The target is a RelE toxin from Methylobacteriaceae, part of a bacterial toxin–antitoxin addiction module. The binding site is mostly helical, with contributions from a strand and loops, and mixes hydrophobic, polar and charged side chains.

Target sequence: MRIFLPLDFAKRAAKQKVTDNDLREAVARAERDLIDARLGLALIKQRIPRAGQGRSGGFRSIIVYKRGTIAIFLHLFAKNARANLTKTETQVFRDLAATLASLSDEALERVAAAQSWRRIDDGKRDDALPQ

The binder is a 122-residue nanobody, starting from: EVQLVESGGGVVQPGGSLRLSCAASGFTLMFYDMYWYRQAAGIERELIASITGLFWRNYADSVKGRFTISRDNSENTMYLQMNSLRAEDTGLYYCVKSERGALRNSGGPLVWGQGTLVTVSS

Predicted structure:
Amino acid sequence: MRIFLPLDFAKRAAKQKVTDNDLREAVARAERDLIDARLGLALIKQRIPRAGQGRSGGFRSIIVYKRGTIAIFLHLFAKNARANLTKTETQVFRDLAATLASLSDEALERVAAAQSWRRIDDGKRDDALPQ
Amino acid sequence: EVQLVESGGGVVQPGGSLRLSCAASGFTLMFYDMYWYRQAAGIERELIASITGLFWRNYADSVKGRFTISRDNSENTMYLQMNSLRAEDTGLYYCVKSERGALRNSGGPLVWGQGTLVTVSS
């Protein structure tokens, strides 16, 4: 499972103190079919919980998601942000999801490298090699 | 109403640096294809840098490695960091927005700022 953070998302996540584990947990829930909203195509919305925050204090993220394959975090916003996505904003995410989901694995890796996307591991390692 | 207000232009010596800003209002900057153009006297406007489709940063060969496009979505502002400036970088620099949302403006009309003047004195 590959997880990508485009530059602007990674910067906003760091500024809001959203950790890599918070993002991995959102993907892990999606892998268990626990998806907060499906927005069409490969696009989902997931809650990003924060330690020490109740349900009302969390974040939301828009993610391009293909089960067992990729997650690309596109947008991070606070739950208390009242604005829903506009029609234009929603269509931008859908066009991006369609474009990104159509890429081969090799093409996606080239885009991520060329655009300096940050990659995080899914937090799992092979259970090989104790000391 | 959509507005694009450039600032940060000025006079600088060759080898110097400037940072241009484009403050956007009336729309959310990150959801549109955004561009920096420049125009030297007597020459057509030249596309020099872009952020398209939220993520794709591109540069003209003449500025690659010296200029960096960026944005701060919390301030709805785009930037152009210009390093190692040369006399040929002198010109009027425009912030430009696609009329339609990102990836949907293919060949469509653009919305232009007023421009900010950069002069690199030799």
């Amino acid at each position: 499972m590959r997880i990508f953070l485009p530059l602007d998302f990674a910067k906003r996540a760091a500024k809001q103190k959203v950790t890599d584990n918070d993002l991995r947990e959102a993907v892990a829930r999606a892998e268990r079919d626990l998806i907060d909203a499906r927005l069409g195509l490969a696009l989902i919305k997931q809650r990003i919980p924060r330690a020490g925050q109740g349900r009302s204090g969390g974040f939301r993220s828009i993610i391009v998601y293909k089960r067992g394959t990729i997650a690309i975090f596109l947008h991070l916003f606070a739950k208390n942000a009242r604005a829903n996505l506009t029609k234009t904003e929603t269509q931008v995410f859908r066009d991006l999801a369609a474009t990104l989901a159509s890429l081969s694995d090799e093409a996606l890796e080239r885009v991520a490298a060329a655009q300096s996307w940050r990659r995080i591991d899914d937090g799992k390692r092979d259970d090989a090699l104790p000391q | 109403e959509v507005q694009l207000v450039e600032s940060g232009g000025g006079v600088v010596q060759p080898g110097g640096s400037l940072r241009l800003s484009c403050a956007a209002s009336g729309f959310t900057l990150m959801f549109y294809d955004m561009y920096w153009y420049r125009q030297a006297a007597g020459i057509e406007r030249e596309l020099i840098a872009s952020i398209t489709g939220l993520f794709w940063r591109n540069y003209a060969d003449s500025v690659k490695g010296r200029f960096t496009i960026s944005r701060d979505n919390s301030e709805n502002t785009m930037y152009l960091q210009m390093n190692s400036l040369r006399a040929e970088d002198t010109g009027l620099y425009y912030c430009v927005k696609s009329e339609r949302g990102a990836l949907r403006n293919s060949g469509g009309p653009l919305v232009w700022g007023q421009g900010t003047l950069v002069t690199v004195s030799s």

All structures and outcomes here come from a model, so experiments could tell a different story. Residues are numbered sequentially along each chain, not by an antibody scheme. Each mutant is made from, and compared with, the parent sequence, meaning the best binder so far.

## Mutant 1: position 56

In the binder's CDR2, W56 rests against target L96, L100, V111 and Q115. Changing W to H at position 56 is predicted to be deleterious. The model finds no reliable binding pose, perhaps because histidine is too polar for this largely hydrophobic patch.

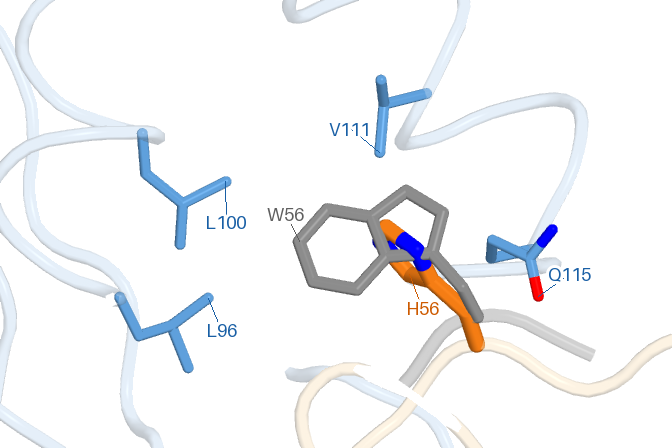
W (gray) to H (orange) at position 56, with target L96, L100, V111 and Q115 in blue. Here and below, any dashes link polar atoms that lie close in one sampled model; the description keeps to bonds found in a majority of the models.

## Mutant 2: position 104

R to G at position 104, in CDR3, removes a side chain that touches target Q91 and forms a salt bridge with D95. By the model, the mutant is less likely to bind. Its placement is uncertain; lost charge pairing and a floppier loop could both contribute.

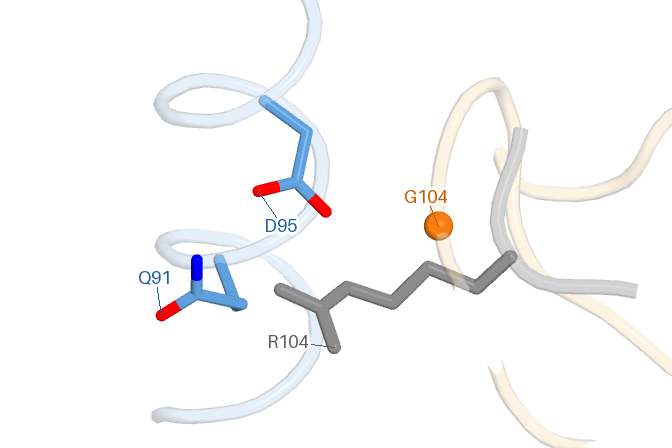
R to G at position 104, beside target Q91 and D95.

## Mutant 3: position 31

Binder F31, in CDR1, lies against target E89, V92 and F93. F to N at position 31 is predicted to be strongly deleterious. No dependable pose emerges, and a small polar amide probably cannot replace the ring's nonpolar contact with this helix.

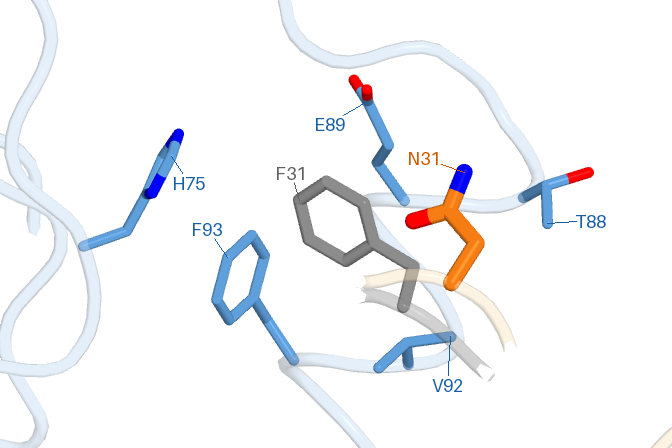
F to N at position 31, with target H75, T88, E89, V92 and F93.

## Mutant 4: position 104

R to K at position 104 replaces the arginine contacting target Q91 and D95. The predicted effect is neutral, and the parent sequence stays. Lysine loses the Q91 contact but keeps the D95 salt bridge, suggesting that charge is what matters most here.

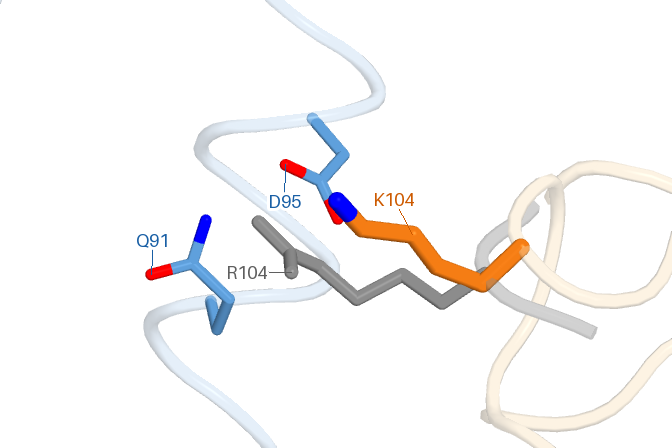
R to K at position 104, near target Q91 and D95.

## Mutant 5: position 104

With R to Y at position 104, an aromatic ring replaces that same partner of target Q91 and D95. The model rates binding as less likely and cannot place the nanobody confidently. Tyrosine's bulk apparently does not compensate for the missing charge.

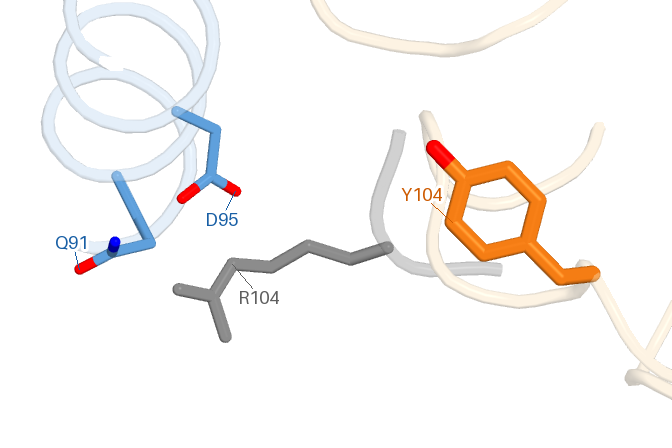
R to Y at position 104, overlaid on the parent's pose with target Q91 and D95.

## Mutant 6: position 53

Binder G53, in CDR2, only grazes target L96. G to F at position 53 is predicted to be deleterious. There is no trustworthy pose to inspect, but a rigid ring may fit poorly here or disturb the loop.

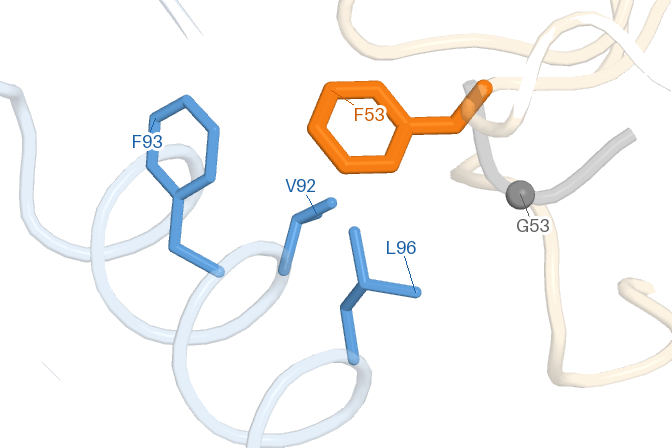
G to F at position 53, with target V92, F93 and L96.

## Mutant 7: position 56

W to F at position 56 shrinks the aromatic group facing target L96, L100, V111 and Q115. This is predicted to be beneficial, and the mutant becomes the parent sequence. Phenylalanine keeps those contacts, while binder L54 gains one with target V92. A smaller ring that, unlike histidine, stays nonpolar may let CDR2 settle more snugly.

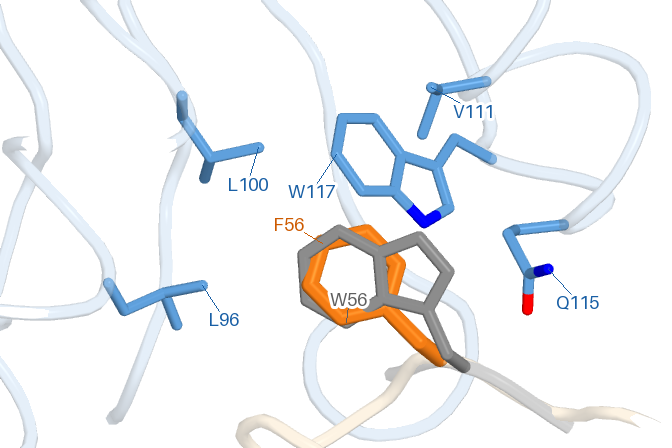
W to F at position 56, among target L96, L100, V111, Q115 and W117.

## Mutant 8: position 56

F to E at position 56 puts an acid where the ring meets target L96, L100, V111 and Q115. By the model, binding becomes far less likely. No convincing pose remains, consistent with the cost of burying a charge among hydrophobic residues.

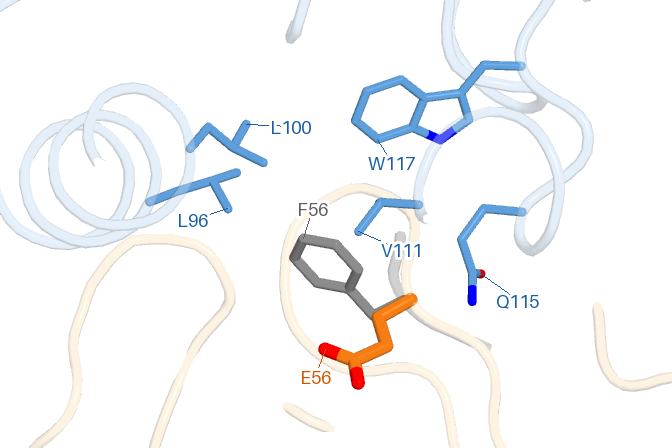
F to E at position 56, overlaid on the parent's pose with target L96, L100, V111, Q115 and W117.

## Mutant 9: position 55

Binder F55 currently contacts target P6, L74 and L96. F to I at position 55 is predicted to be strongly beneficial and is carried forward. Isoleucine keeps these partners and adds target W117, which F55 touched in the starting design. Its compact, branched shape probably suits this hydrophobic cluster better than a flat ring.

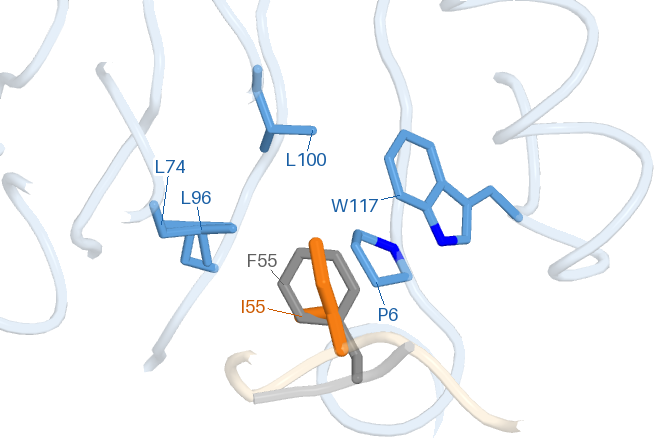
F to I at position 55, among target P6, L74, L96, L100 and W117.

## Mutant 10: position 104

R to Y at position 104 returns in the updated parent sequence, where arginine still contacts target Q91 and D95. Again the mutation is predicted to be deleterious. This time tyrosine hydrogen-bonds to D95, presumably a poor exchange for the salt bridge.

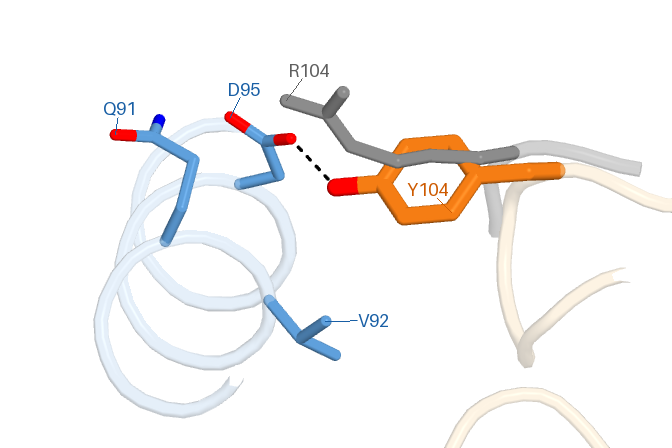
R to Y at position 104, beside target Q91, V92 and D95.

## Mutant 11: position 57

Binder R57 touches target L7, forms a salt bridge with D8 and has a backbone hydrogen bond with Q115. R to S at position 57 makes binding less likely, by the model. Only the backbone bond survives, suggesting that arginine's reach and charge both help.

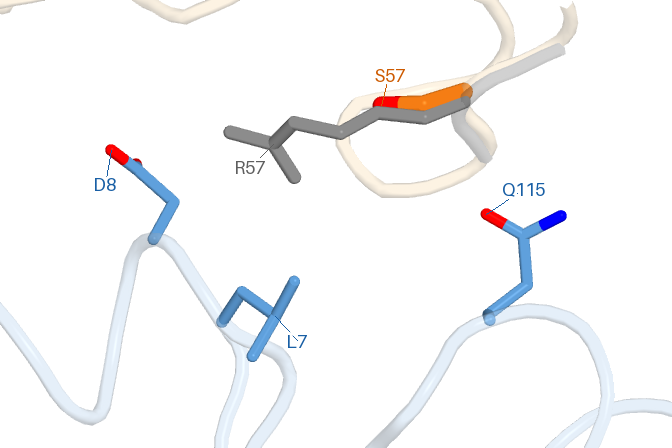
R to S at position 57, with target L7, D8 and Q115.

## Mutant 12: position 53

G to S at position 53 adds a small polar side chain where glycine brushes target L96. The predicted effect is deleterious. Serine makes the same marginal contact, so the contacts do not explain the result.

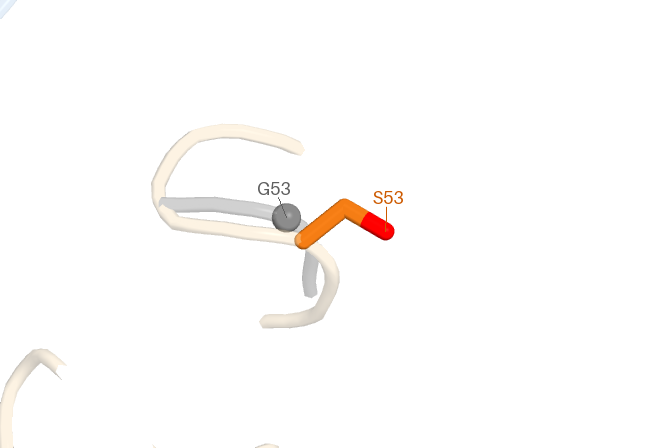
G to S at position 53, with no target residue near enough to draw.

## Mutant 13: position 53

G to R at position 53 swaps the glycine skimming target L96 for a long, positive side chain. The model finds this mutant more likely to bind, making it the parent sequence.

R53 forms a salt bridge with target D95, hydrogen-bonds to its backbone, and both touches and hydrogen-bonds to T99. Binder L103 shifts from target L96 to Q91 and V92, binder R104 gains a backbone hydrogen bond with D95, and binder F56 loses target V111. Arginine probably pays for replacing glycine through polar contacts that phenylalanine and serine do not supply.

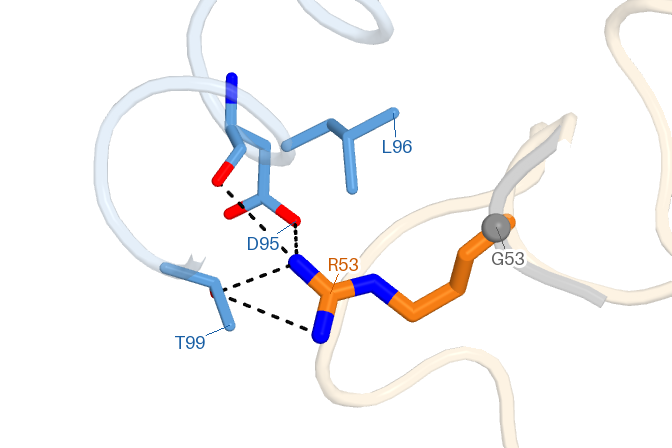
G to R at position 53, near target D95, L96 and T99.

## Mutant 14: position 102

In CDR3, A102 hardly reaches target V92. A to Y at position 102 is predicted to be deleterious. Tyrosine does pack against V92, but target D95 loses its salt bridge with binder R53 and its backbone hydrogen bonds with R53 and R104. Those losses likely outweigh the local gain.

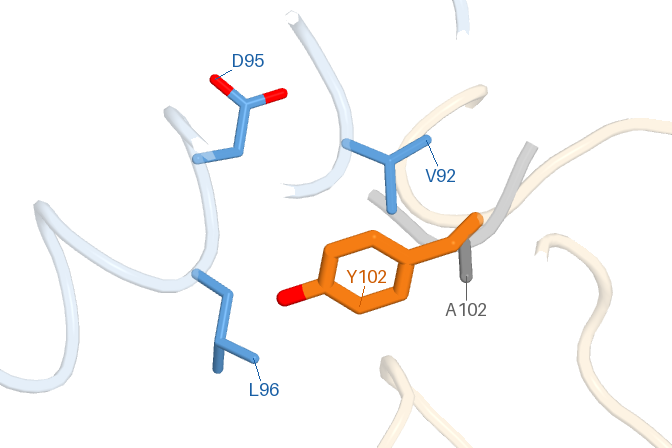
A to Y at position 102, with target V92, D95 and L96.

## Mutant 15: position 104

R to F at position 104 replaces an arginine now holding target D95 by a salt bridge and a backbone hydrogen bond. Binding is less likely, according to the model. Phenylalanine finds no stable contact, binder R53 loses its D95 salt bridge, and binder L103 leaves target V92. R104 may therefore help position nearby residues.

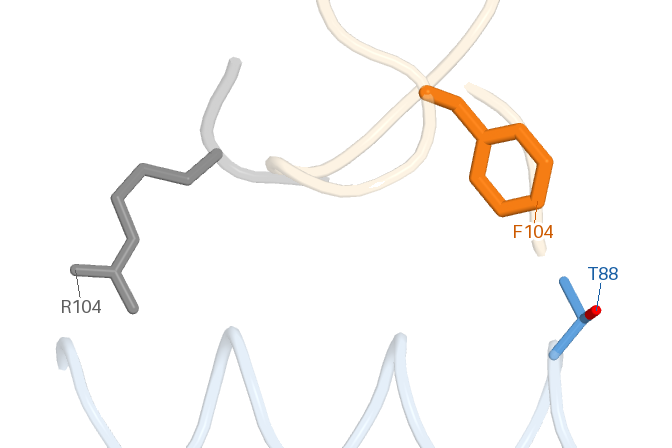
R to F at position 104, with the parent binder overlaid on the new pose and target T88 shown.

## Mutant 16: position 55

Binder I55 sits among target P6, L74, L96 and W117. For I to Y at position 55, the prediction is strongly deleterious, with no reliable pose. Tyrosine likely combines phenylalanine's poorer fit with a hydroxyl that is costly to bury.

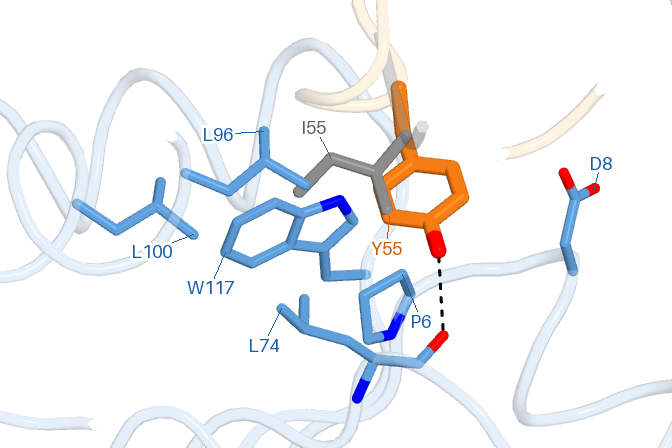
I to Y at position 55, among target P6, D8, L74, L96, L100 and W117.

## Mutant 17: position 101

G to P at position 101 changes a CDR3 residue with no persistent target contact. The mutation is predicted to be beneficial and joins the parent sequence. Proline rests against target T88, and its ring may also restrain the loop in a suitable shape.

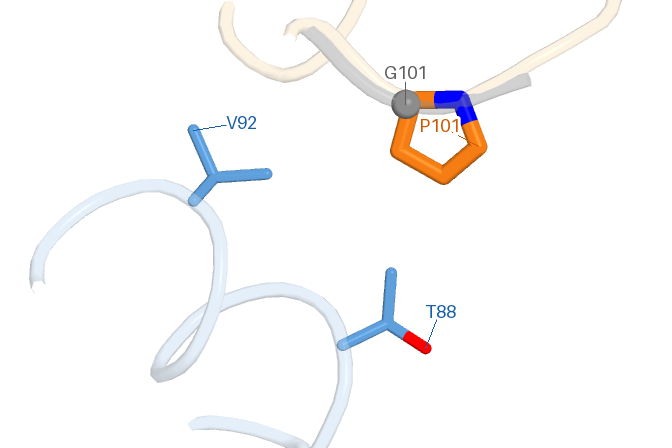
G to P at position 101, near target T88 and V92.

## Mutant 18: position 28

In CDR1, T28 makes only glancing contact with target E89. T to E at position 28 is predicted to be neutral and is not kept. Glutamate is equally peripheral, which may explain why the like charges carry no evident penalty.

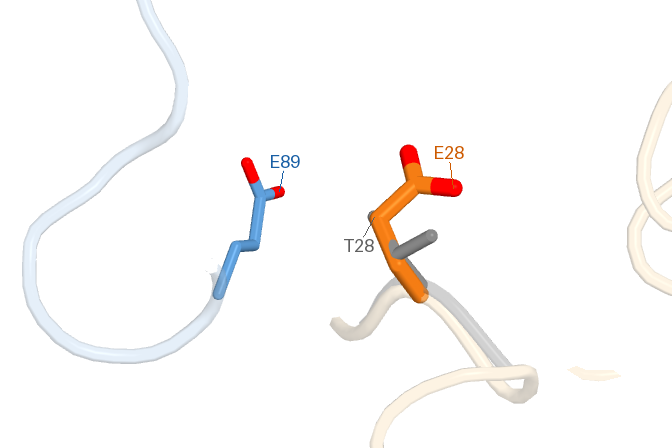
T to E at position 28, beside target E89.

## What the predictions favor

The best design carries R53, I55, F56 and P101. By the model, it is far more likely to bind than the starting design, and its interface is confidently predicted.

Final sequence: EVQLVESGGGVVQPGGSLRLSCAASGFTLMFYDMYWYRQAAGIERELIASITRLIFRNYADSVKGRFTISRDNSENTMYLQMNSLRAEDTGLYYCVKSERPALRNSGGPLVWGQGTLVTVSS

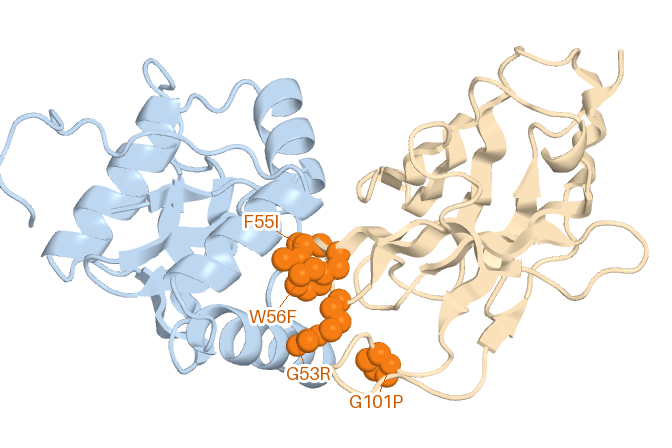
The final complex, with the target pale blue, the binder pale orange and side chains changed from the start as orange spheres.

The predictions favor a hydrophobic core in which shape matters more than size. Binder I55 sits against target P6, L74, L96 and W117, and binder F56 against L96 and Q115. Isoleucine is preferred to the aromatics tried at 55, and phenylalanine to tryptophan at 56. Binder F31 and L54 cover target V92 and F93, although position 54 is untested.

Around that core, the model favors long, positive side chains. Binder R57 pairs with target D8, and binder R53 with target D95. Position 104 prefers arginine, with lysine comparable in the starting design, although in the final model R104 hydrogen-bonds with target D95 and T99 without a salt bridge. Proline suits position 101, next to target T88.

The predictions argue against polar or charged replacements at binder positions 31, 55 and 56, uncharged residues at 57 and 104, serine or phenylalanine at 53, and bulk at 102 that disrupts the bonds around target D95.